# An antibody Fv against alkylmercury lyase

On this alkylmercury lyase from Actinomycetota, the antibody covered a polar loop, a loop rich in leucine and proline, and an acidic helix leading into the C-terminal tail.

Target sequence: MTIELLYFEGCPSRTVARDNLAQALELAGCPGRPVELVEVLTDEHAAALAFPGSPTLRLDGRDLFEHQEVSGLACRLYPTPQGLAGAPTVEQLVDALTPAA

Starting Fv: VH: DVQLQESGPSLVKPSQTLSLTCSVTGDSVRVGSKSWIRKFPGNRLEYMGYVSVTGTAYYNPSLKSRISITRDTSKNQYYLDLNSVTTEDTATYYCANSKLRYWGQGTLVTVSA VL: DIVLTQSPATLSVTPGNSVSLSCRASQSVLSYLHWYQQKSHESPRLLIKYASTLESGIPSRFSGSGSGTDFTLSINSVETEDFGMYFCQQSLNYPYTFGGGTKLEIK

The two are predicted to dock like this:
């Protein structure tokens, strides 16, 4: 089980995403599970990673959230009950991490 | 495999509270957020709301004064309460996961005097 | 709430022919638009997620296209098991909303 957080330094939500992911992992029964941070530096790097924007969270190479097939050094938005946000909520992350939930 | 199943009364009188249970079987290690959706006669679907893994809920504003969605994680059960029903609440009620990929089979509730 | 308008309301087709079903949103939903099939006495079945991504286990004769406000579900060479109701659903804004459906029936 490999968990990655892909990010572009120009987007502010990396810390929120990391903190929410850590909290979600604890609730999903995986406390302290290592998360690999992957900085995306160039458009070529974004294309090679199929990086749809910052932040992106992956489990075993698969994006935890569905998205358009777009890549680039851009900020990613997530629909939440409170509107579009720069990171998924803790609850959305638990749902994405929970098998067959 | 994960299975969702709705249960509860099939007939409710006007002004009463409609109460349904969604039972989740299969994988019980962690149970994610669950939504309630209803389908009216004439094939109109309405998203009613959800309860999250932390116990917080979202309610469609059209229902918020009448609706309560709760859970009991020890039983893997999720509950819908809809207060003060009228004949317009006659519908097939479904529970589903947060992504609306897995749905229960649905239960028809008729509101009639 | 975002209103999804599906057309036509009913579509009659001979098996083997291809069809397209339309879903139009009252405001942009980006690509947060999904398609479901519901046959008589069954629960909705997810076919297409995020406008164009085929759900696992769904036949390749189904495809989706569009973004923003105009979306299309296409069924290439309709089979007899394809008859039933088709709904679009948006997940950009809460509450989630569904289109009114298109009934696909045998001609």
């Amino acid at each position: 089980m490999t968990i990655e957080l892909l990010y572009f330094e120009g987007c502010p939500s990396r810390t929120v995403a990391r903190d929410n992911l850590a909290q979600a992992l604890e609730l999903a029964g995986c406390p302290g599970r290592p998360v690999e941070l992957v900085e995306v530096l160039t458009d070529e790097h974004a294309a090679a990673l199929a990086f749809p924007g910052s932040p992106t969270l992956r489990l075993d190479g698969r994006d935890l959230f569905e998205h358009q097939e777009v890549s680039g050094l851009a900020c990613r938005l997530y629909p939440t009950p409170q509107g579009l946000a720069g990171a998924p909520t803790v609850e959305q992350l638990v749902d994405a991490l929970t098998p067959a939930a | 495999d994960v299975q969702l199943q709705e249960s509860g009364p099939s007939l409710v009188k006007p002004s009463q509270t409609l109460s349904l249970t969604c039972s989740v079987t299969g994988d019980s290690v962690r149970v994610g957020s669950k939504s309630w959706i209803r389908k009216f006669p004439g094939n109109r679907l309405e998203y009613m709301g959800y309860v999250s893994v932390t116990g917080t809920a979202y309610y469609n504003p059209s229902l918020k004064s009448r609706i309560s969605i709760t859970r009991d994680t020890s039983k893997n059960q999720y509950y819908l309460d809809l207060n003060s029903v009228t004949t317009e609440d006659t519908a097939t009620y479904y529970c589903a996961n947060s992504k609306l990929r897995y749905w229960g089979q649905g239960t028809l509730v008729t509101v009639s005097a | 709430d975002i209103v999804l308008t599906q057309s036509p309301a009913t579509l009659s087709v001979t098996p083997g022919n291809s069809v397209s079903l339309s879903c139009r949103a009252s405001q942009s939903v980006l690509s947060y638009l999904h398609w479901y099939q519901q046959k008589s006495h069954e629960s909705p079945r997810l076919l297409i997620k995020y406008a164009s991504t085929l759900e696992s286990g769904i036949p390749s004769r189904f495809s989706g296209s569009g973004s923003g406000t105009d979306f299309t579900l296409s069924i290439n060479s309709v089979e007899t098991e394809d008859f039933g109701m088709y709904f679009c659903q948006q997940s950009l804004n809460y509450p989630y909303t569904f289109g009114g459906g298109t009934k696909l029936e045998i001609k």

Structures and binding effects were all estimated by computer, and none was measured. Antibody residues are marked VH or VL and numbered sequentially along each chain, while unmarked residues belong to the target. Each step was compared with the parent sequence, the best design up to that point.

## The VH loops at the helix and tail

Step 1 changed VH arginine 30 to glutamine in CDR-H1 and VH lysine 99 to glycine in CDR-H3. The variant was expected to be a weaker binder. VH Arg30 had rested against Ala28, and VH Lys99 had grazed Leu64. The new complex could not be modelled reliably, leaving the cause unclear.

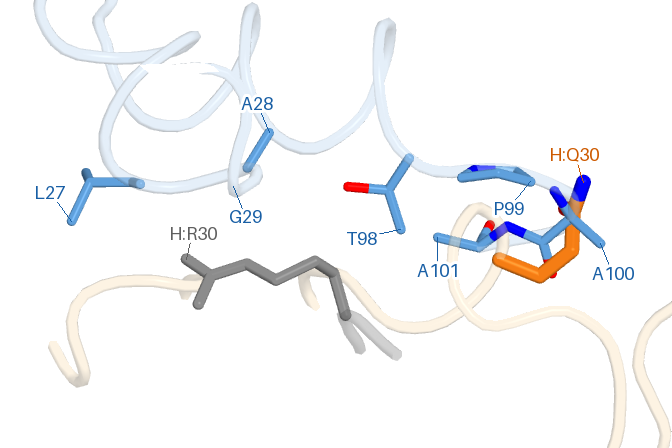
VH arginine 30 (gray) to glutamine (orange), with the variant laid onto the parent's pose near target Ala28 and Thr98 to Ala101 (blue). Throughout, dashed lines are the polar contacts of just the one model drawn; the discussion ignores those that don't recur across predictions.

Step 2, VH glycine 32 to serine with VH tyrosine 58 to tryptophan, was also expected to weaken binding. VH Gly32 had lightly touched Asp95 and Thr98, as VH Tyr58 had Pro81. Both replacements added bulk, but there was no dependable structure to show whether crowding mattered.

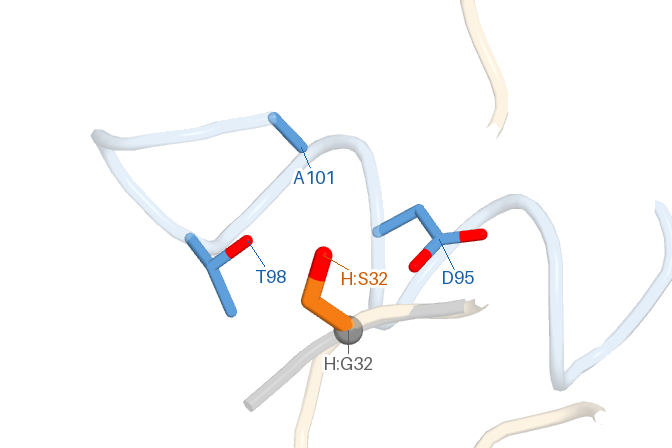
VH glycine 32 to serine, near Asp95, Thr98 and Ala101.

Step 3 changed VH threonine 56 to isoleucine in CDR-H2, and expected binding stayed about the same. The threonine had only brushed Glu91, and isoleucine found no lasting partner. The parent sequence was kept.

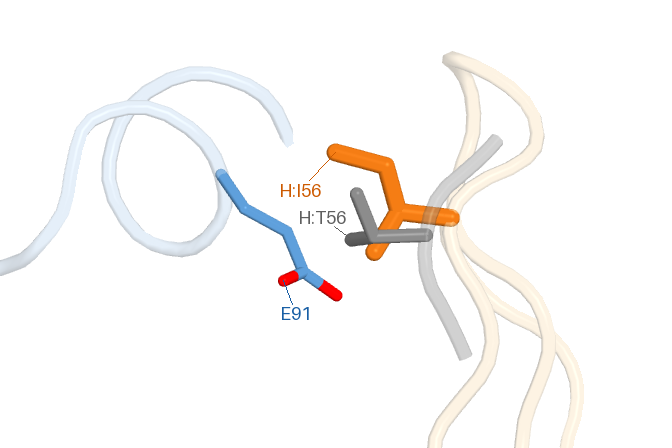
VH threonine 56 to isoleucine, near Glu91.

Step 4 paired VH arginine 30 to valine with VH tyrosine 102 to arginine. Expected to bind about as well as the parent sequence, this variant was set aside. VH Val30 lay against Thr98 instead of Ala28, while VH Arg102 traded a faint contact with Ala100 for one with Ala101.

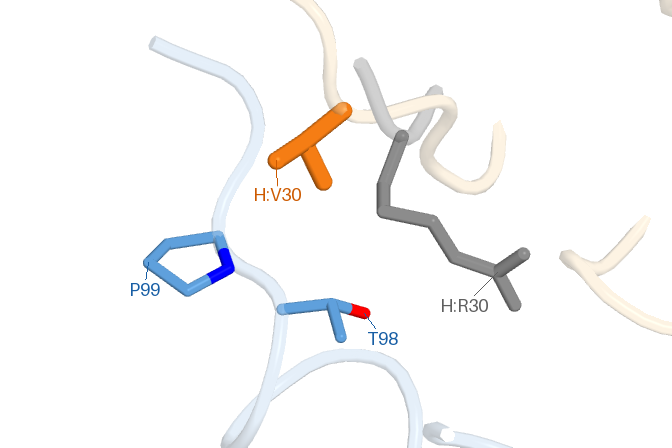
VH arginine 30 to valine, with the parent laid onto the new pose near Thr98 and Pro99.

## Around the loop from Leu77 to Leu84

Step 5 changed VL tyrosine 32 to phenylalanine in CDR-L1. The result was expected to be a stronger binder and became the parent sequence. The ring stayed against Pro79, although losing the hydroxyl removed a hydrogen bond to the Leu77 backbone. A polar group must shed water to enter an interface, and on this nonpolar patch the bond may not have repaid that cost.

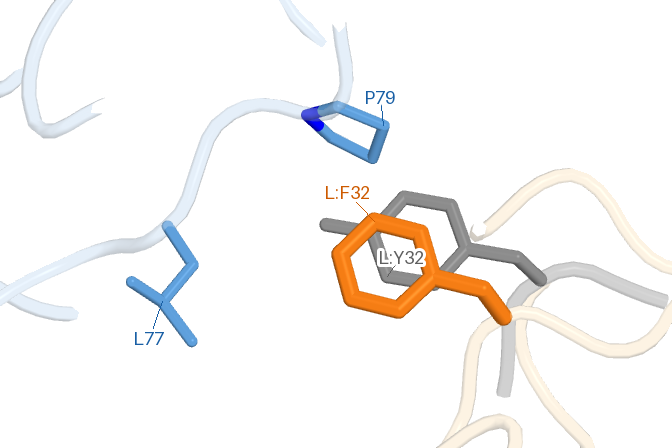
VL tyrosine 32 to phenylalanine, beside Leu77 and Pro79.

Step 6 combined VL leucine 30 to histidine with VL leucine 92 to isoleucine. A much stronger binder was expected, and both were carried forward. VL His30 settled against Leu77, which the leucine had scarcely reached, while VL Ile92 in CDR-L3 kept the contact with Leu84.

Farther away, VH Val53 met Asp95 and VH Thr56 hydrogen-bonded to Glu91, while VL Lys49 lost its packing against Glu66. The whole Fv may have seated better, but neither replacement could be credited alone.

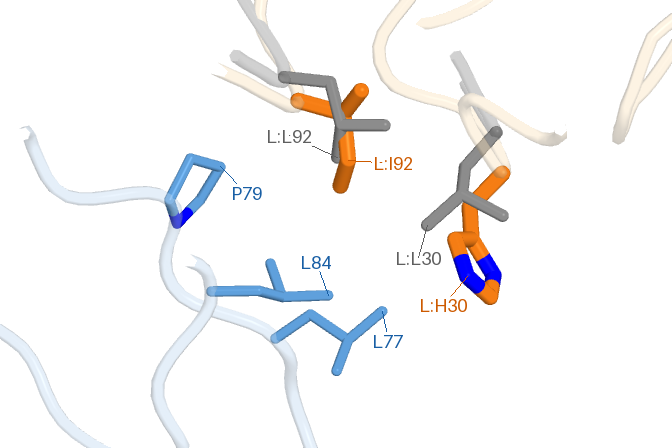
VL leucine 92 to isoleucine and VL leucine 30 to histidine, with Leu77, Pro79 and Leu84.

Step 7 changed VH tyrosine 58 to arginine and VH serine 98 to threonine, giving what was expected to be a much weaker binder. Both sites had made only glancing contacts. Now VH Arg58 lay against Pro81 and hydrogen-bonded to its backbone, and VH Thr98 bonded to Asp95. However, packing was lost between VH Lys99 and Glu66 and between VL Tyr94 and Thr80, which may have outweighed the new bonds.

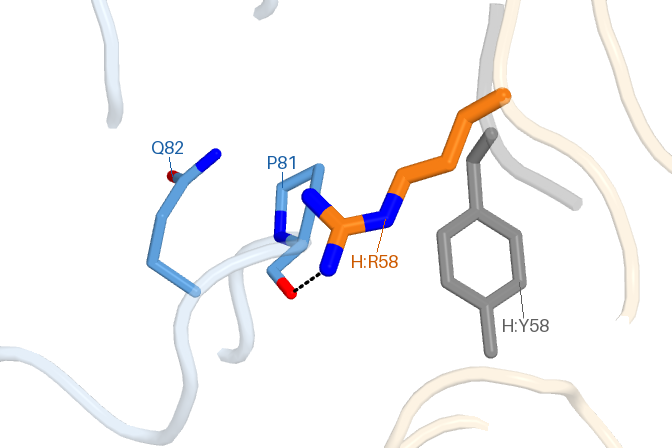
VH tyrosine 58 to arginine, near Pro81 and Gln82.

Step 8, VL threonine 53 to serine in CDR-L2, left expected binding essentially unchanged and was not retained. Either side chain merely skimmed Glu69, so the methyl group probably contributed little.

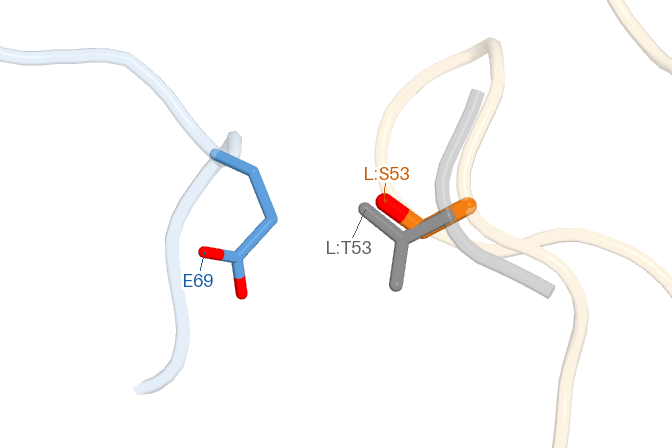
VL threonine 53 to serine, near Glu69.

Step 9 joined VH tyrosine 58 to lysine with VL alanine 51 to isoleucine. Binding was expected to be weaker. Like arginine, lysine reached Pro81 and bonded to its backbone, while VL Ile51 made a faint new contact with Gln68. Packing on Glu91 passed from VH Thr56 to VH Thr54, and VH Lys99 again lost its packing on Glu66.

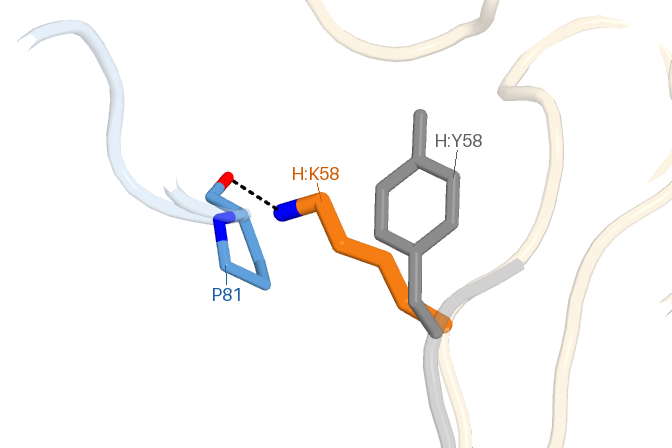
VH tyrosine 58 to lysine, near Pro81.

Step 10 changed only VH tyrosine 58 to serine, and the variant was expected to be a far weaker binder. Serine made no stable contact. VH Thr56 stopped packing on Glu91, and Glu66 lost both its packing with VH Lys99 and its salt bridge with VH Arg101, though it regained packing with VL Lys49. Despite its light touch on Pro81, the tyrosine ring apparently helped to hold the wider interface in position.

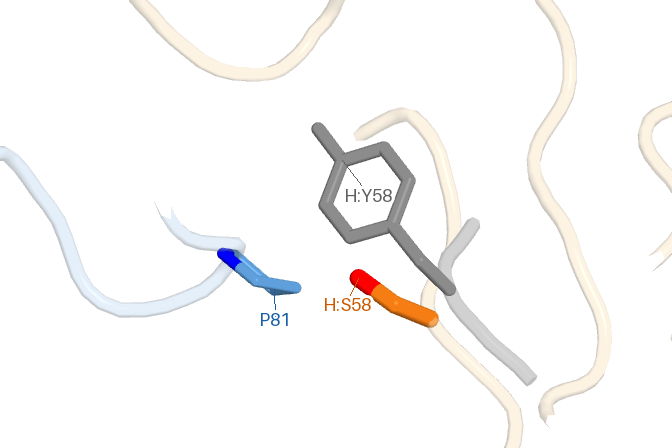
VH tyrosine 58 to serine, near Pro81.

## Glu91, Asp95 and their surroundings

Step 11 changed VH serine 33 to proline and VH threonine 54 to arginine. This pair was expected to make a stronger binder and entered the parent sequence. VH Thr54 had hydrogen-bonded to Glu91 and touched Val94. The longer arginine formed a salt bridge with Glu91 and lay along Leu27 and Val94, using both its charged tip and its nonpolar stem.

Proline gave up the serine's hydrogen bonds to Asp95 and packed against it instead. The VH Val53 backbone now bonded to Asp95 and its packing moved from Val94 to Thr98, while VH Thr56 lost its bond to Glu91. The share owed to each replacement was unknown.

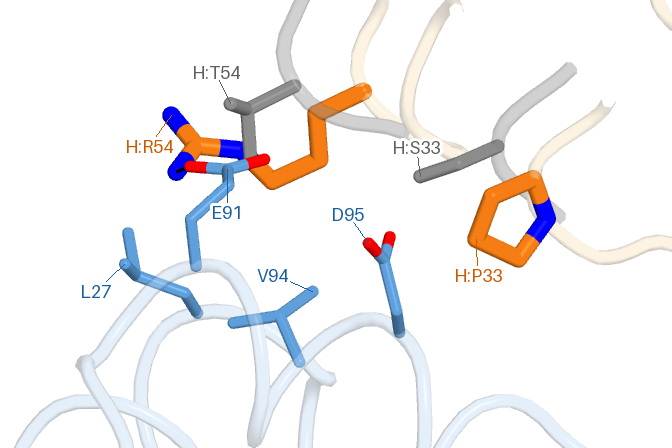
VH threonine 54 to arginine and VH serine 33 to proline, with Leu27, Glu91, Val94 and Asp95.

Step 12 combined VH arginine 30 to methionine, VH lysine 99 to tyrosine and VL serine 31 to leucine. The expectation was a much weaker binder. VH Arg30 had skirted the tail, VH Lys99 had rested on Glu66, and VL Ser31 had hydrogen-bonded to Gln68. Removing positive charge near an acidic surface may have hurt, but no reliable structure emerged to support this.

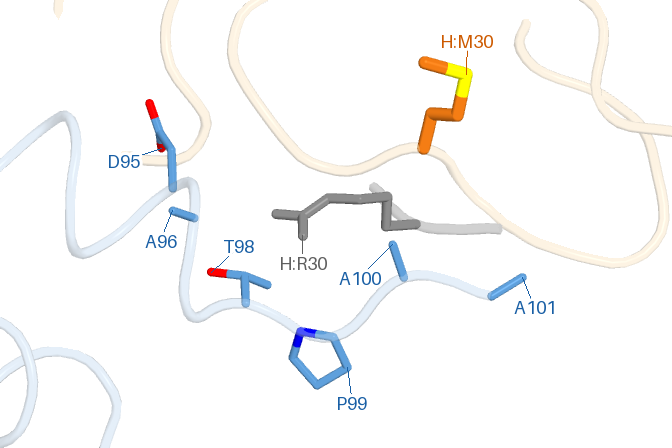
VH arginine 30 to methionine, near Asp95 and Thr98 to Ala101.

Step 13 changed VH proline 33 to arginine, VH valine 53 to asparagine and VH arginine 54 to valine, and binding was expected to be far weaker. The three parent residues had gripped the helix at Glu91, Val94 and Asp95. The variant's placement was uncertain, although valine could not have preserved the salt bridge to Glu91.

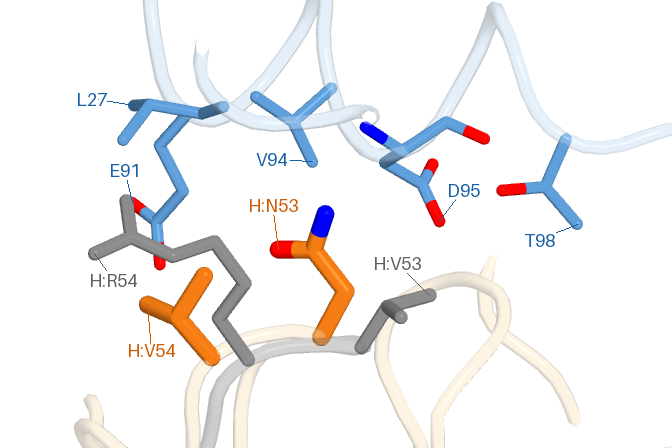
VH valine 53 to asparagine and VH arginine 54 to valine, with Leu27, Glu91, Val94, Asp95 and Thr98.

Step 14 brought together VH serine 28 to methionine, VL phenylalanine 32 to proline and VL tyrosine 94 to tryptophan. It too was expected to yield a much weaker binder. VH Ser28 had hardly touched Ala101, whereas VL Phe32 had covered Leu77 and Pro79, and VL Tyr94 had covered Thr80 and Pro81. Disturbing these rings was a plausible cause, though the complex could not be modelled with confidence.

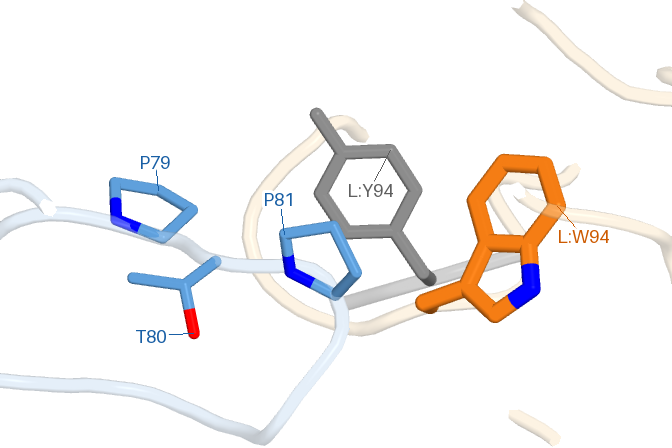
VL tyrosine 94 to tryptophan, with the variant laid onto the parent's pose near Pro79, Thr80 and Pro81.

Step 15 changed VH valine 31 to tryptophan and VL threonine 53 to histidine. A far weaker binder was expected. VH Trp31 leaned on Ala100 where valine had grazed Thr98 and Pro99, VL His53 pressed closer to Glu69, and VH Lys99 gained a salt bridge to Glu66. These added contacts did not explain the decline.

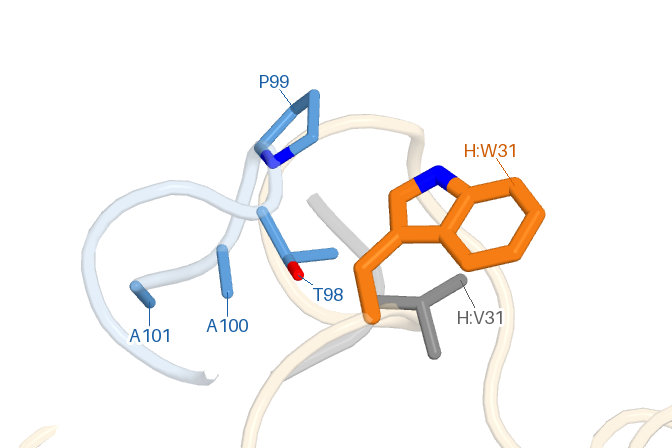
VH valine 31 to tryptophan, beside Thr98 to Ala101.

## The loop from Glu66 to Gln68

Step 16, VH arginine 101 to tyrosine with VL tyrosine 50 to glutamine, was expected to give a weaker binder. In CDR-H3, the arginine's salt bridge to Glu66 became a hydrogen bond with packing. In CDR-L2, glutamine still met His67 and Gln68 but lost the tyrosine's packing on Glu66 and its bond to that residue's backbone. VL Ser31 also lost its bond to Gln68. A new salt bridge from VH Lys99 to Glu66 apparently did not compensate.

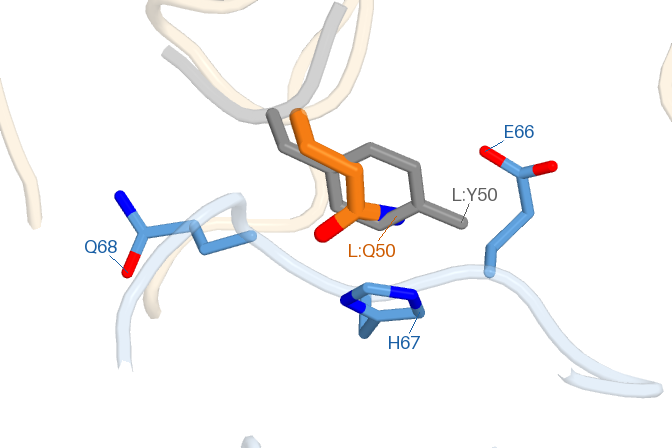
VL tyrosine 50 to glutamine, beside Glu66, His67 and Gln68.

Step 17 changed VH serine 28 to histidine, VL serine 31 to glycine and VL tyrosine 50 to tryptophan. The variant was expected to be a stronger binder and became the parent sequence. VH His28 made no persistent contact, VL Gly31 gave up the hydrogen bond to Gln68, and VL Trp50 spanned Glu66 to Gln68 without the tyrosine's bond to the backbone.

The salt bridge to Glu66 passed from VL Lys49 to VH Lys99, while VH Tyr58 closed onto Pro81 and VL Tyr94 onto Pro79. Glycine may have made room for the broader ring, but the replacements were not tested separately.

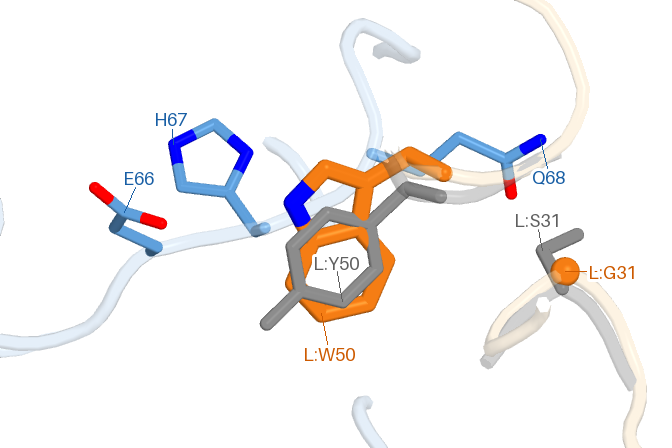
VL tyrosine 50 to tryptophan and VL serine 31 to glycine, with Glu66, His67 and Gln68.

Step 18 paired VH proline 33 to asparagine with VL tryptophan 50 to valine, and much weaker binding was expected. Valine met the same loop residues as tryptophan, but with a far smaller side chain. VH Asn33 gained a backbone hydrogen bond to Asp95, while VH Val53 lost its own, along with its packing on Thr98. VH Thr56 also stopped packing on Glu91. Either replacement could have been responsible.

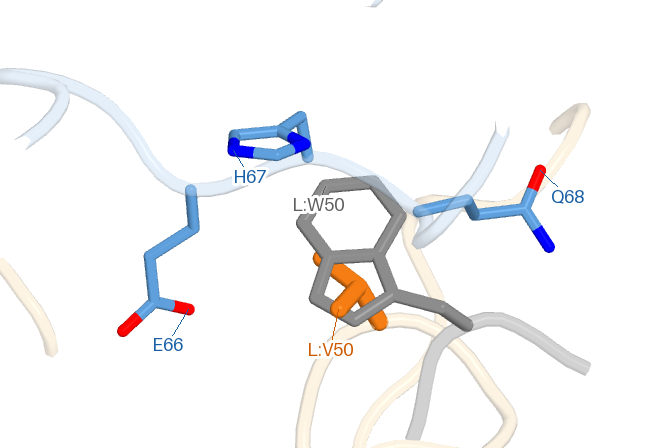
VL tryptophan 50 to valine, beside Glu66, His67 and Gln68.

## The whole interface

The best design carried the replacements from steps 5, 6, 11 and 17. Its interface was modelled with confidence, and it was expected to be a much stronger binder than the starting Fv.

Final Fv: VH: DVQLQESGPSLVKPSQTLSLTCSVTGDHVRVGPKSWIRKFPGNRLEYMGYVSVRGTAYYNPSLKSRISITRDTSKNQYYLDLNSVTTEDTATYYCANSKLRYWGQGTLVTVSA VL: DIVLTQSPATLSVTPGNSVSLSCRASQSVHGFLHWYQQKSHESPRLLIKWASTLESGIPSRFSGSGSGTDFTLSINSVETEDFGMYFCQQSINYPYTFGGGTKLEIK

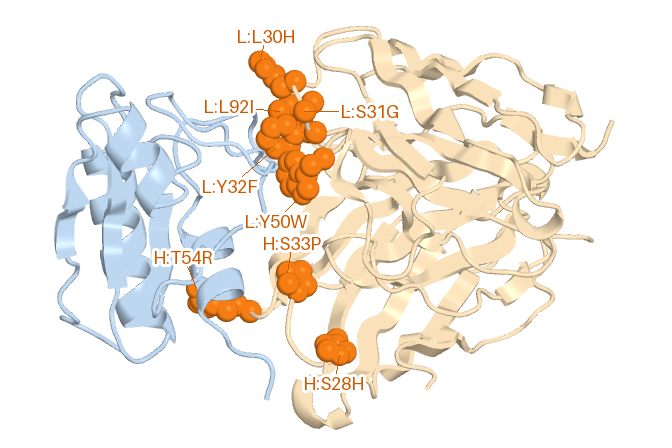
The final complex, with the target pale blue, the binder pale orange and side chains that differ from the start as orange spheres.

Against the loop from Leu77 to Leu84, the predictions favored rings and nonpolar side chains: VL His30, VL Phe32, VL Ile92, VL Tyr94, VH Tyr50 and VH Tyr58. Single replacements gave the clearest evidence, preferring phenylalanine to tyrosine at VL 32 and tyrosine to serine at VH 58.

At the helix, they favored a long, positively charged side chain at VH 54 for Glu91, together with compact VH Pro33 and the VH Val53 backbone at Asp95. At the polar loop, they favored a broad aromatic ring at VL 50, with glycine at VL 31 and a positive charge near Glu66. These preferences rested on combined replacements.

The predictions disfavored variants that removed the ring at VH 58, VL 32 or VL 50, replaced the helix-binding trio, or enlarged VH 31 and VL 53 together. They did not reward new hydrogen bonds that came at the cost of packing elsewhere.